An arginine on one of the target's helices is the most distinctive residue of this site: in the starting design, both helices of the binder meet it. The target is a BMP family ABC transporter substrate-binding protein from an unclassified Streptomyces, possibly a single domain of it, and its partner is an 83-residue minibinder. Every structure and binding outcome here is computed, not measured.

Target sequence: MVVHRRGEARPPPDPRARQYKEFDACLLTDEKGIAQGTLAASVWQGMQKASLETRARVSYVPVMGPQSVANVRPFFNSLIQRQCDVVVAVGAPQTQVTRADAGQHAKVRFVVVDGGSAEKAGKAEKAKEAGNVTVAQPGEELEATVADVIRHAVRTSGM

Starting design: EPDFEELFDDPEDEKEFKREQKKYEKKSKKQLKKFKKELEKEEDAEEAERKQRRFYAKKFRKYMRFLRKMYRKYQRKYRERQQ

Backbone model:
């Protein structure tokens, strides 16, 4: 059965049809999720590119309800509970919660996308968060930066 | 996460909440391990994405239900102590 489909002169198989690794990269967004035109959509494209190349599993979680630190926290916690190896945060309260909690999760790689707006309580300089946090800038390089972080994290996890 | 800090003026309540959290987390980890093993076998990327979406949406709804249940419980206990 399968031989007949693969033995015919057919288009190349869908590059998305493959087994996934035990490695999860997860995206935390605001209520717009990965809607077109959002920073999260660009991030998501980078994550999908890395998934295609590394077979990492990718998923996203939109924060529904108030876009406050208090409401974002259970969504962030849910990504920790699903044992994400990489967490990418987009949105001001999303990045604020992530920066605040990253030190408690040393084995997780965090990416915070700096949207420009800073909360008064969480304004640490990006460089001082160091070990397990990467700050990504909006712009032309965002997709590539996100993909690179995931590719690197997969390689260093021992595959 | 609901703000529990104000509600835990009785240290036994905080201990009980931590025990309930551990029970919840243990059950959730077992389900997660099983689910991730099934995902490793999935060859269709579109189906894998759909399965992830469904599973994690359900898990999050259960987590929020657990948090709301615990918050209402300790909020009631706290109010009773204030009267």
């Amino acid at each position: 059965m399968v031989v007949h489909r693969r033995g015919e002169a057919r288009p190349p198989p869908d590059p998305r049809a493959r087994q996934y690794k035990e490695f999860d990269a997860c995206l935390l967004t605001d209520e717009k999720g990965i809607a077109q035109g959002t920073l999260a959509a660009s991030v998501w494209q980078g994550m999908q590119k890395a998934s295609l190349e590394t077979r990492a599993r990718v998923s996203y979680v939109p924060v529904m309800g108030p876009q406050s630190v208090a409401n974002v926290r259970p969504f962030f916690n849910s990504l920790i509970q699903r044992q994400c190896d990489v967490v990418v945060a987009v949105g001001a309260p999303q990045t604020q919660v992530t920066r605040a909690d990253a030190g408690q999760h040393a084995k997780v790689r965090f990416v915070v996308v700096d949207g420009g707006s800073a909360e008064k309580a969480g304004k640490a300089e990006k460089a001082k968060e160091a070990g397990n946090v990467t700050v990504a800038q909006p712009g032309e390089e965002l997709e590539a930066t996100v993909a690179d972080v995931i590719r690197h994290a997969v390689r260093t996890s021992g595959m | 996460e609901p703000d529990f800090e104000e509600l835990f003026d009785d240290p036994e309540d905080e201990k009980e909440f931590k025990r309930e959290q551990k029970k919840y987390e243990k059950k959730s980890k077992k389900q997660l391990k099983k689910f991730k093993k099934e995902l490793e076998k999935e060859e269709d990327a579109e189906e894998a994405e759909r399965k992830q979406r469904r599973f994690y949406a359900k898990k999050f709804r259960k987590y929020m239900r657990f948090l709301r249940k615990m918050y209402r419980k300790y909020q009631r206990k706290y109010r009773e102590r204030q009267q």

That arginine, Arg82, touches the binder's Leu32, Lys36 and Tyr56. The binder's second helix also runs from the target's Tyr20 to a helical patch around Pro74. Each step edits the template, meaning the best design so far.

The first step puts lysine in place of Glu49, in the second helix, and predicted affinity falls. Neither side chain keeps a steady contact with the target, although the binder sits differently afterward. Local contacts do not explain the loss, and Glu49 stays.

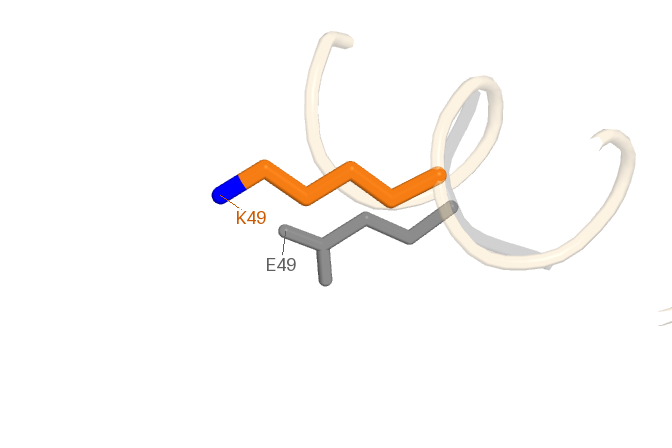
Lysine (orange) in place of Glu49 (gray), with the old binder overlaid on the new pose; target residues, blue in close-ups, are too distant to appear. The close-ups each come from a single predicted structure, whose polar contacts are dashed; the text goes by what most predictions agree on, which may be fewer bonds.

Glutamine in place of Leu32, together with histidine in place of Leu39, is predicted to diminish binding sharply. These first-helix leucines rest against the target, Leu32 on Arg82 and Gln83 and Leu39 on Arg57. The variant has no reliable placement. Arginine's hydrocarbon stem may favor a nonpolar neighbor, but the two edits cannot be judged separately.

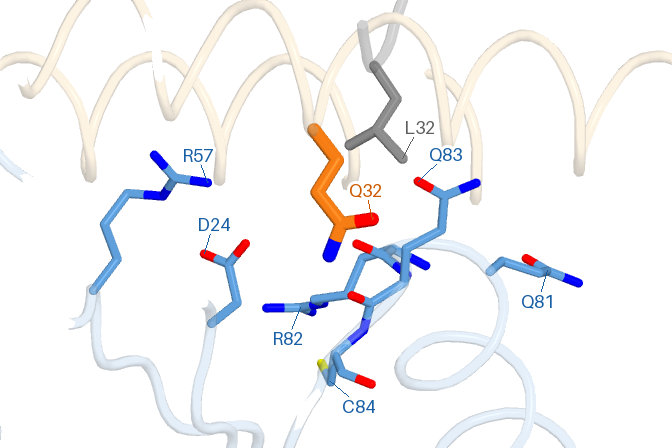
Glutamine in place of Leu32, overlaid on the earlier pose near the target's Arg57, Arg82 and Gln83.

With leucine in place of Ala45 and phenylalanine in place of Tyr63, predicted affinity falls steeply. In the template's second helix, Ala45 touches the target's Tyr20, while Tyr63 lies across Pro74, Asn77 and Gln81. The variant's binding mode is uncertain, so added bulk at 45 and the missing hydroxyl at 63 both remain possible causes.

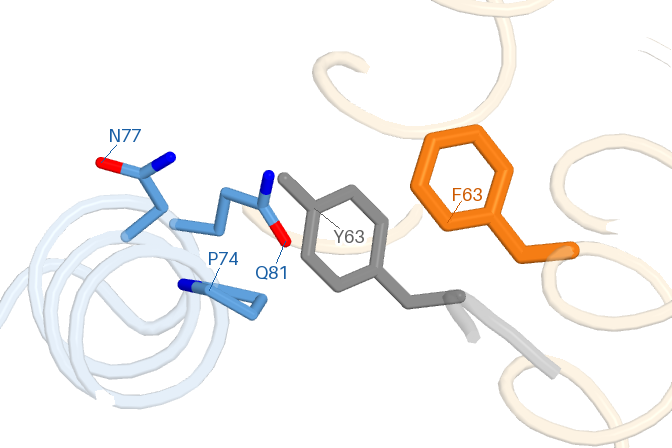
Phenylalanine in place of Tyr63, overlaid on the earlier pose beside the target's Pro74, Asn77 and Gln81.

Aspartate in place of Tyr56, midway along the second helix, is expected to reduce affinity greatly. The tyrosine leans on the target's Arg82, and although aspartate could in principle pair with that charge, no convincing complex forms. The arginine seems to want a flat ring of about tyrosine's size, which a short carboxylate cannot replace.

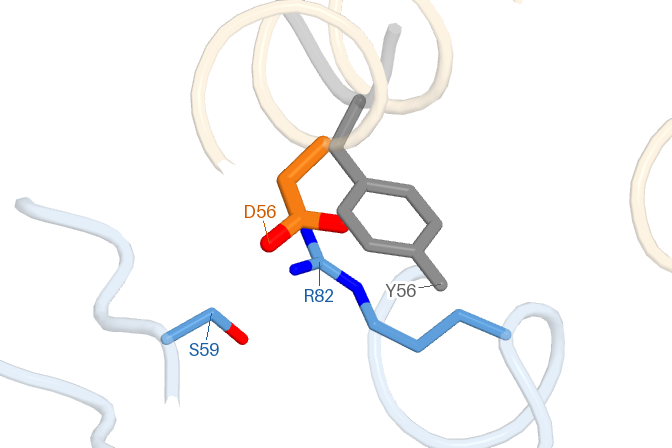
Aspartate in place of Tyr56, overlaid on the earlier pose with the target's Ser59 and Arg82.

The next step combines lysine in place of Glu40 with tyrosine in place of Glu43, and predicted affinity falls a long way. Glu40 sits near the target's similarly charged Glu22, and Glu43, in the loop between the helices, grazes Arg16, Arg18 and Gln19. Lysine might relieve the repulsion, but it could meet a new one from the target's Arg57. With no dependable structure for the variant, either edit may be responsible.

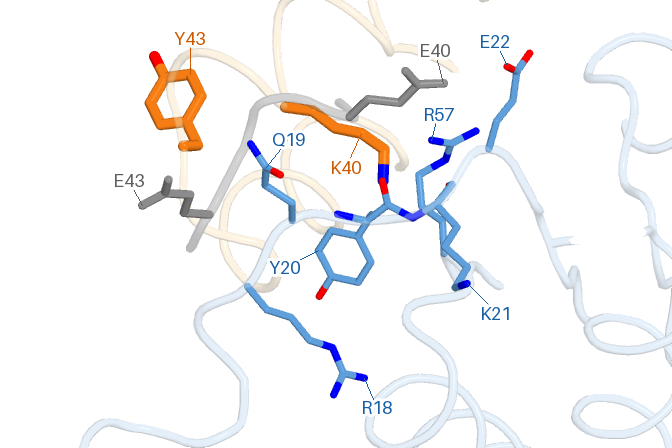
Lysine in place of Glu40 and tyrosine in place of Glu43, overlaid on the earlier pose near the target's Arg18, Tyr20, Glu22 and Arg57.

Aspartate in place of Glu46 and glutamine in place of Tyr56 are together predicted to diminish binding severely. Glu46 has no lasting target contact, whereas Tyr56 covers the target's Arg82. The variant cannot be placed with confidence, and the lost ring is the likelier cause, though it is not isolated here.

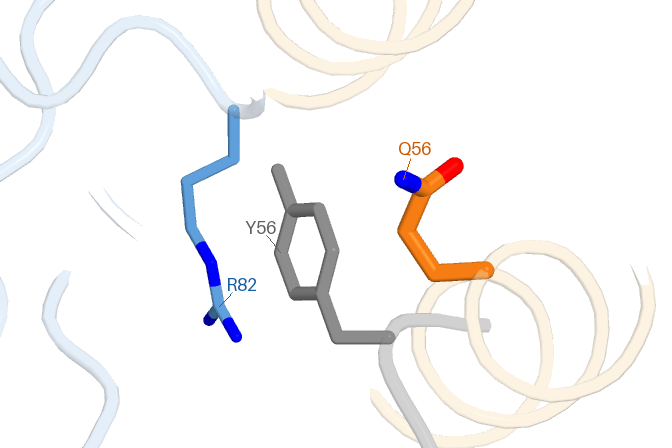
Glutamine in place of Tyr56, overlaid on the earlier pose next to the target's Arg82.

Tyrosine in place of Phe60 makes predicted affinity fall sharply. This second-helix phenylalanine nestles against the target's Phe75 and Ser78, and one added hydroxyl leaves the binder without a clear pose. The ring's tip probably occupies a spot with no room, or no hydrogen-bond partner, for a polar group.

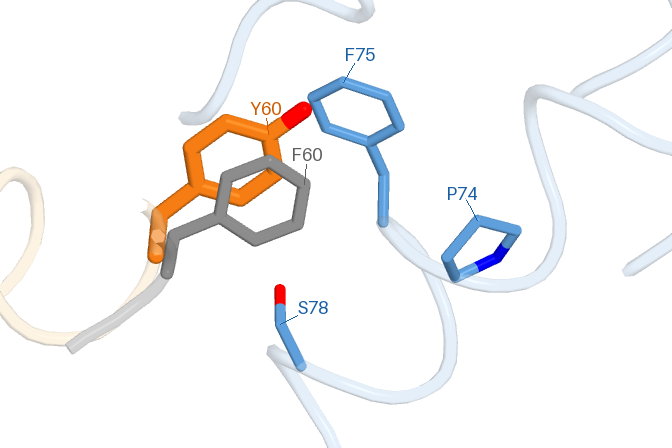
Tyrosine in place of Phe60, with the target's Pro74, Phe75 and Ser78.

Farther along that helix, tryptophan in place of Leu67 is expected to reduce affinity by a wide margin. Leucine only brushes the target's Pro74, and tryptophan yields no trustworthy complex. Its large, rigid ring may be too much to fit beside the target's helix.

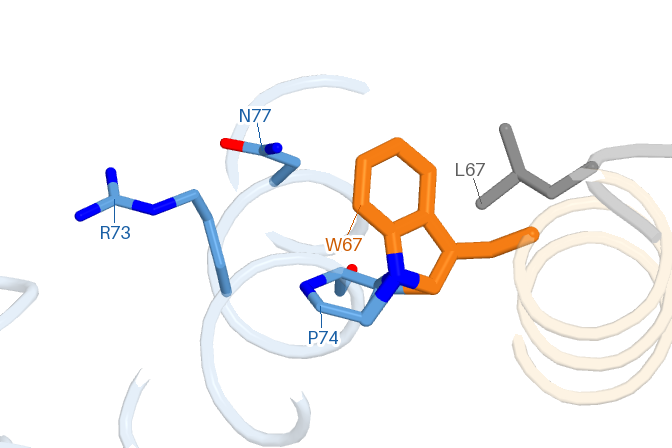
Tryptophan in place of Leu67, with the target's Arg73, Pro74 and Asn77.

When leucine in place of Glu1 accompanies glutamine in place of Leu67, predicted affinity falls heavily. Glu1 shares a backbone hydrogen bond with the target's Ala70 and lies against Arg73 and Pro74; leucine retains only the Pro74 contact. Gln67 gives up the light touch that Leu67 has on that proline. Both edits thin the coverage of one patch, so both may contribute.

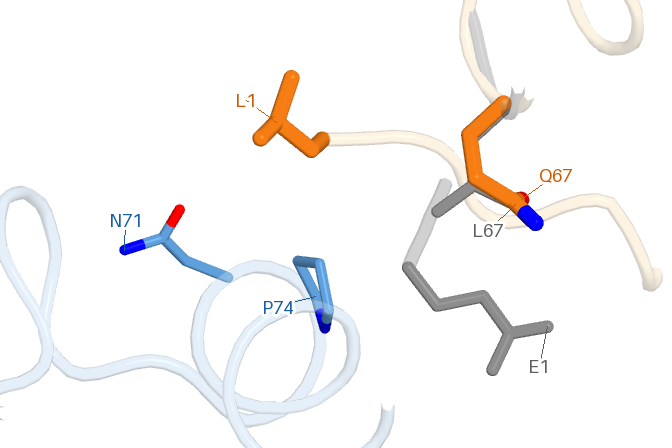
Leucine in place of Glu1 and glutamine in place of Leu67, with the old binder overlaid on the new pose near the target's Asn71 and Pro74.

Valine in place of Glu1, paired with glutamine in place of Tyr56, is predicted to diminish binding greatly. The original residues meet the target at Ala70, Arg73 and Pro74 and at Arg82, respectively, and the variant's contacts are too uncertain to read. The result again fits a need for a ring at 56, without ruling out a cost from valine. The starting design is still the template.

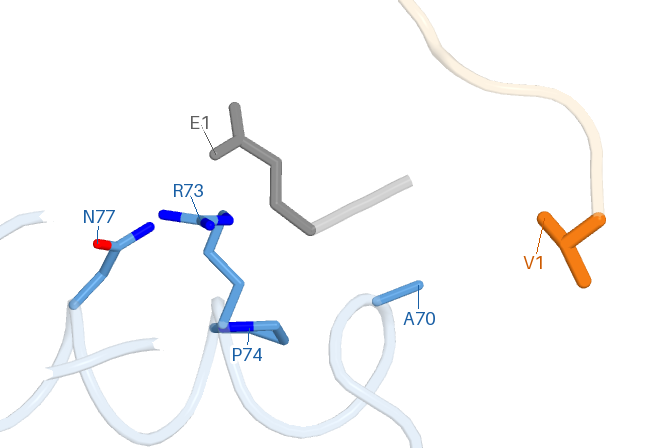
Valine in place of Glu1, overlaid on the earlier pose near the target's Ala70, Arg73, Pro74 and Asn77.

Leucine in place of Pro2, in the binder's N-terminal loop, is predicted to boost binding. Neither residue holds a steady contact with the target, but the binder shifts: its Leu67 settles onto the target's Pro74, while its Leu39 leaves Arg57. The benefit appears indirect, perhaps because removing proline frees the backbone to adjust. This variant becomes the template.

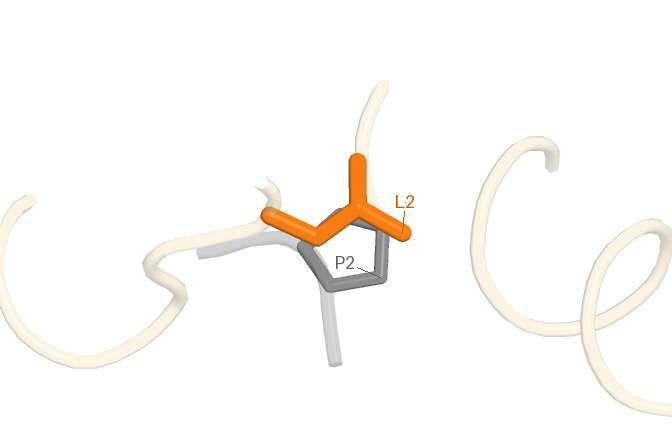
Leucine in place of Pro2, with no target residue near enough to be drawn.

With asparagine in place of Asp9 and aspartate in place of Lys36, predicted affinity falls drastically. Asp9 is a loop residue with no regular target partner. Lys36, in the first helix, forms a salt bridge with the target's Asp24 and hydrogen-bonds to the backbone of Arg82 and Gln83, despite the nearby positive charge of Arg57. The variant finds no settled position, plausibly because aspartate at 36 would lose those bonds and repel Asp24, though that edit is not tested alone.

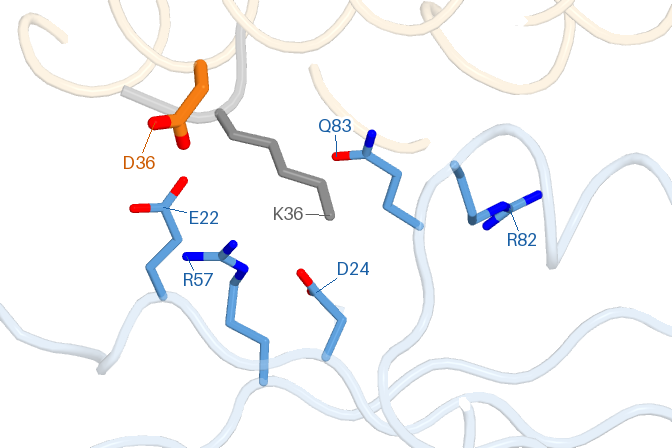
Aspartate in place of Lys36, overlaid on the earlier pose among the target's Asp24, Arg57, Arg82 and Gln83.

Phenylalanine in place of Tyr56 leaves predicted affinity essentially unchanged. The new ring rests on the target's Arg82 as the old one does, suggesting that the hydroxyl is dispensable. Elsewhere, the binder's Leu39 and Ala45 regain the target's Arg57 and Tyr20, and its Glu40 adds a backbone hydrogen bond to Gln19, all without net benefit. The template keeps tyrosine.

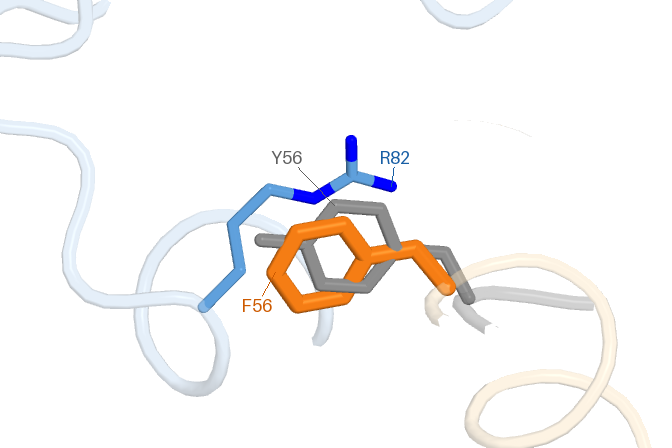
Phenylalanine in place of Tyr56, beside the target's Arg82.

Tryptophan in place of Tyr56, along with asparagine in place of Leu67, is expected to reduce affinity severely. The template uses these positions to cover the target's Arg82 and Pro74, and the variant has no credible bound arrangement. Tryptophan may be too large, asparagine too polar, or both.

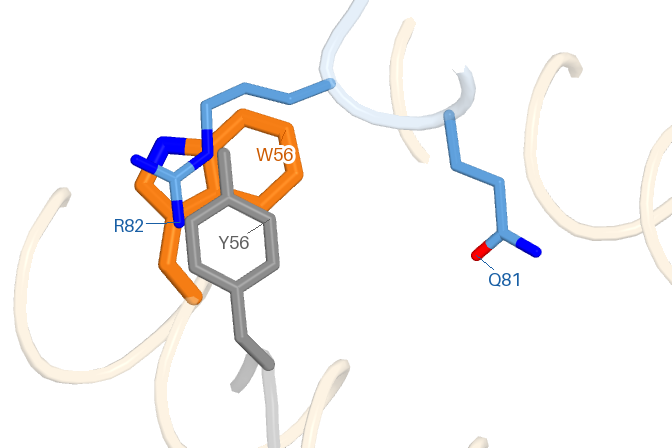
Tryptophan in place of Tyr56, with the target's Gln81 and Arg82.

Another step puts arginine in place of Glu42 and lysine in place of Glu49, and predicted affinity falls. Neither glutamate engages the target steadily. Arg42, in the connecting loop, just reaches the target's Arg18, and Lys49 skims Tyr20. Such faint contacts explain little, although added positive charge may be unwelcome at an arginine-rich site.

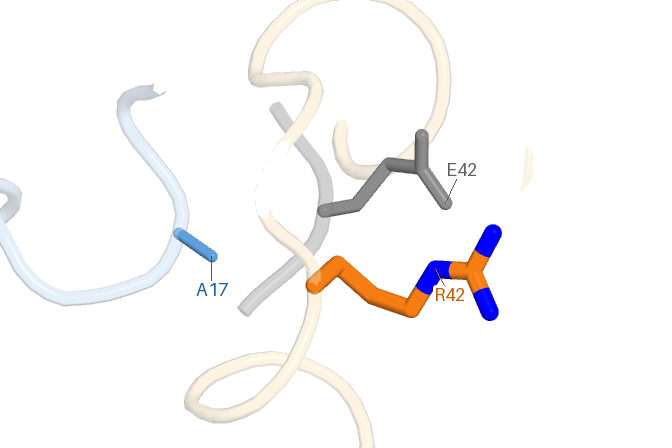
Arginine in place of Glu42, near the target's Ala17.

With aspartate in place of Glu1 and glutamate in place of Ala45, predicted affinity holds about level. In this template, Glu1 only grazes the target's Ala70 and Asn71, and Ala45 has no lasting partner. Asp1 makes a hydrogen bond to the target's Ser68, and Glu45 makes one to Tyr20. These bonds may do little more than replace bonds to water, and neither edit is carried forward.

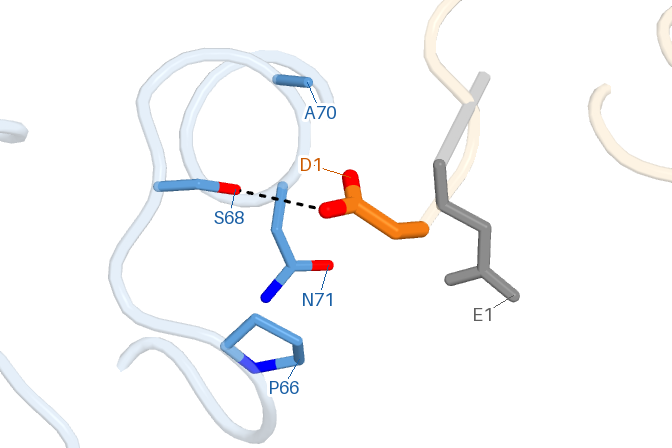
Aspartate in place of Glu1, with the target's Pro66, Ser68, Ala70 and Asn71.

Lysine in place of Glu49, now alone on the Leu2 template, is predicted to diminish binding sharply. Glu49 has no steady contact to lose, yet the variant's placement becomes unreliable. Overall charge cannot be the whole explanation, since the variant carrying both Arg42 and Lys49 is more positive and suffers less.

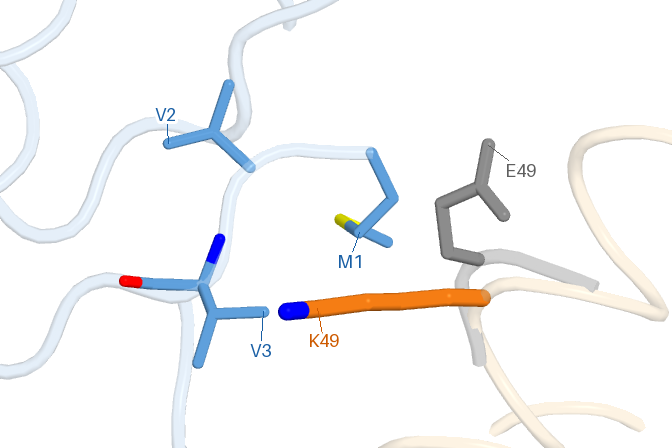
Lysine in place of Glu49, overlaid on the earlier pose near the target's Met1, Val2 and Val3.

Serine in place of Glu40, together with tyrosine in place of Arg53, is expected to enhance affinity. At the end of the first helix, Glu40 holds a negative charge close to the target's Glu22. Ser40 removes that repulsion and hydrogen-bonds to the target's Arg57, while both its side chain and its backbone bond to the backbone of Tyr20. Position 53, in the second helix, has no steady target contact with either side chain. Elsewhere, the binder's Glu25 gains a hydrogen bond to the target's Gln81, and its Leu39 and Ala48 come to rest on Arg57 and Tyr20. The contacts point toward serine, but neither edit is tested alone, and both are kept.

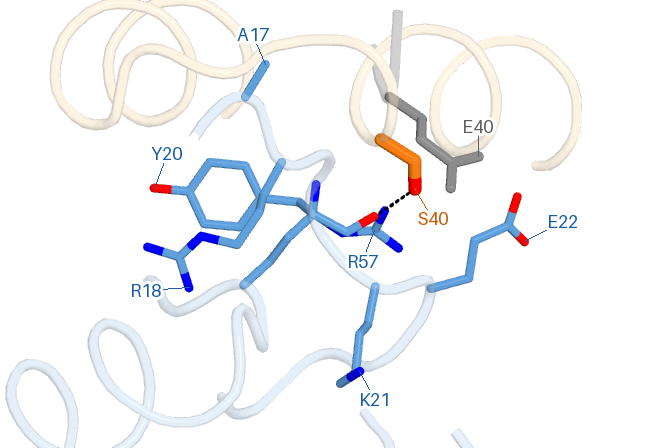
Serine in place of Glu40, with the target's Tyr20, Lys21, Glu22 and Arg57.

This variant, carrying Leu2, Ser40 and Tyr53, is the best of the series. Its predicted affinity is far above that of the starting design, and its interface is modelled with confidence.

Final design: ELDFEELFDDPEDEKEFKREQKKYEKKSKKQLKKFKKELSKEEDAEEAERKQYRFYAKKFRKYMRFLRKMYRKYQRKYRERQQ

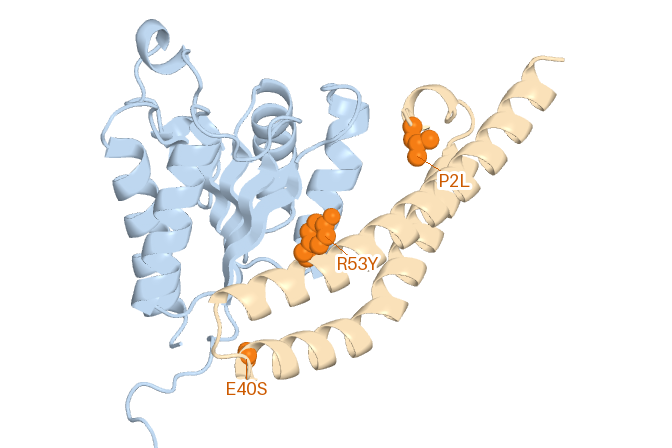
The whole final complex, with the target in pale blue, the binder in pale orange, and the binder's Leu2, Ser40 and Tyr53 as orange spheres.

The predictions favor a binder that surrounds the target's Arg82, with tyrosine or phenylalanine at 56, leucine at 32, and a lysine at 36 that also pairs with the target's Asp24. Along the target's helix, they favor phenylalanine at 60 against Phe75 and Ser78, with the binder's Tyr63, Met64 and Leu67 covering Pro74. Near the target's Tyr20 and Arg57, the best design offers leucine at 39, alanine at 48 and a small, neutral hydrogen-bonding residue at 40. Leucine at 2 and glutamate at 49 are also preferred, though neither has a steady contact.

The clearest things to avoid, each predicted to diminish binding on its own, are aspartate at 56, tyrosine at 60, tryptophan at 67 and lysine at 49. Paired edits add less certain warnings against an acid at 36, glutamine or tryptophan at 56, and polar replacements for the leucines at 32, 39 and 67.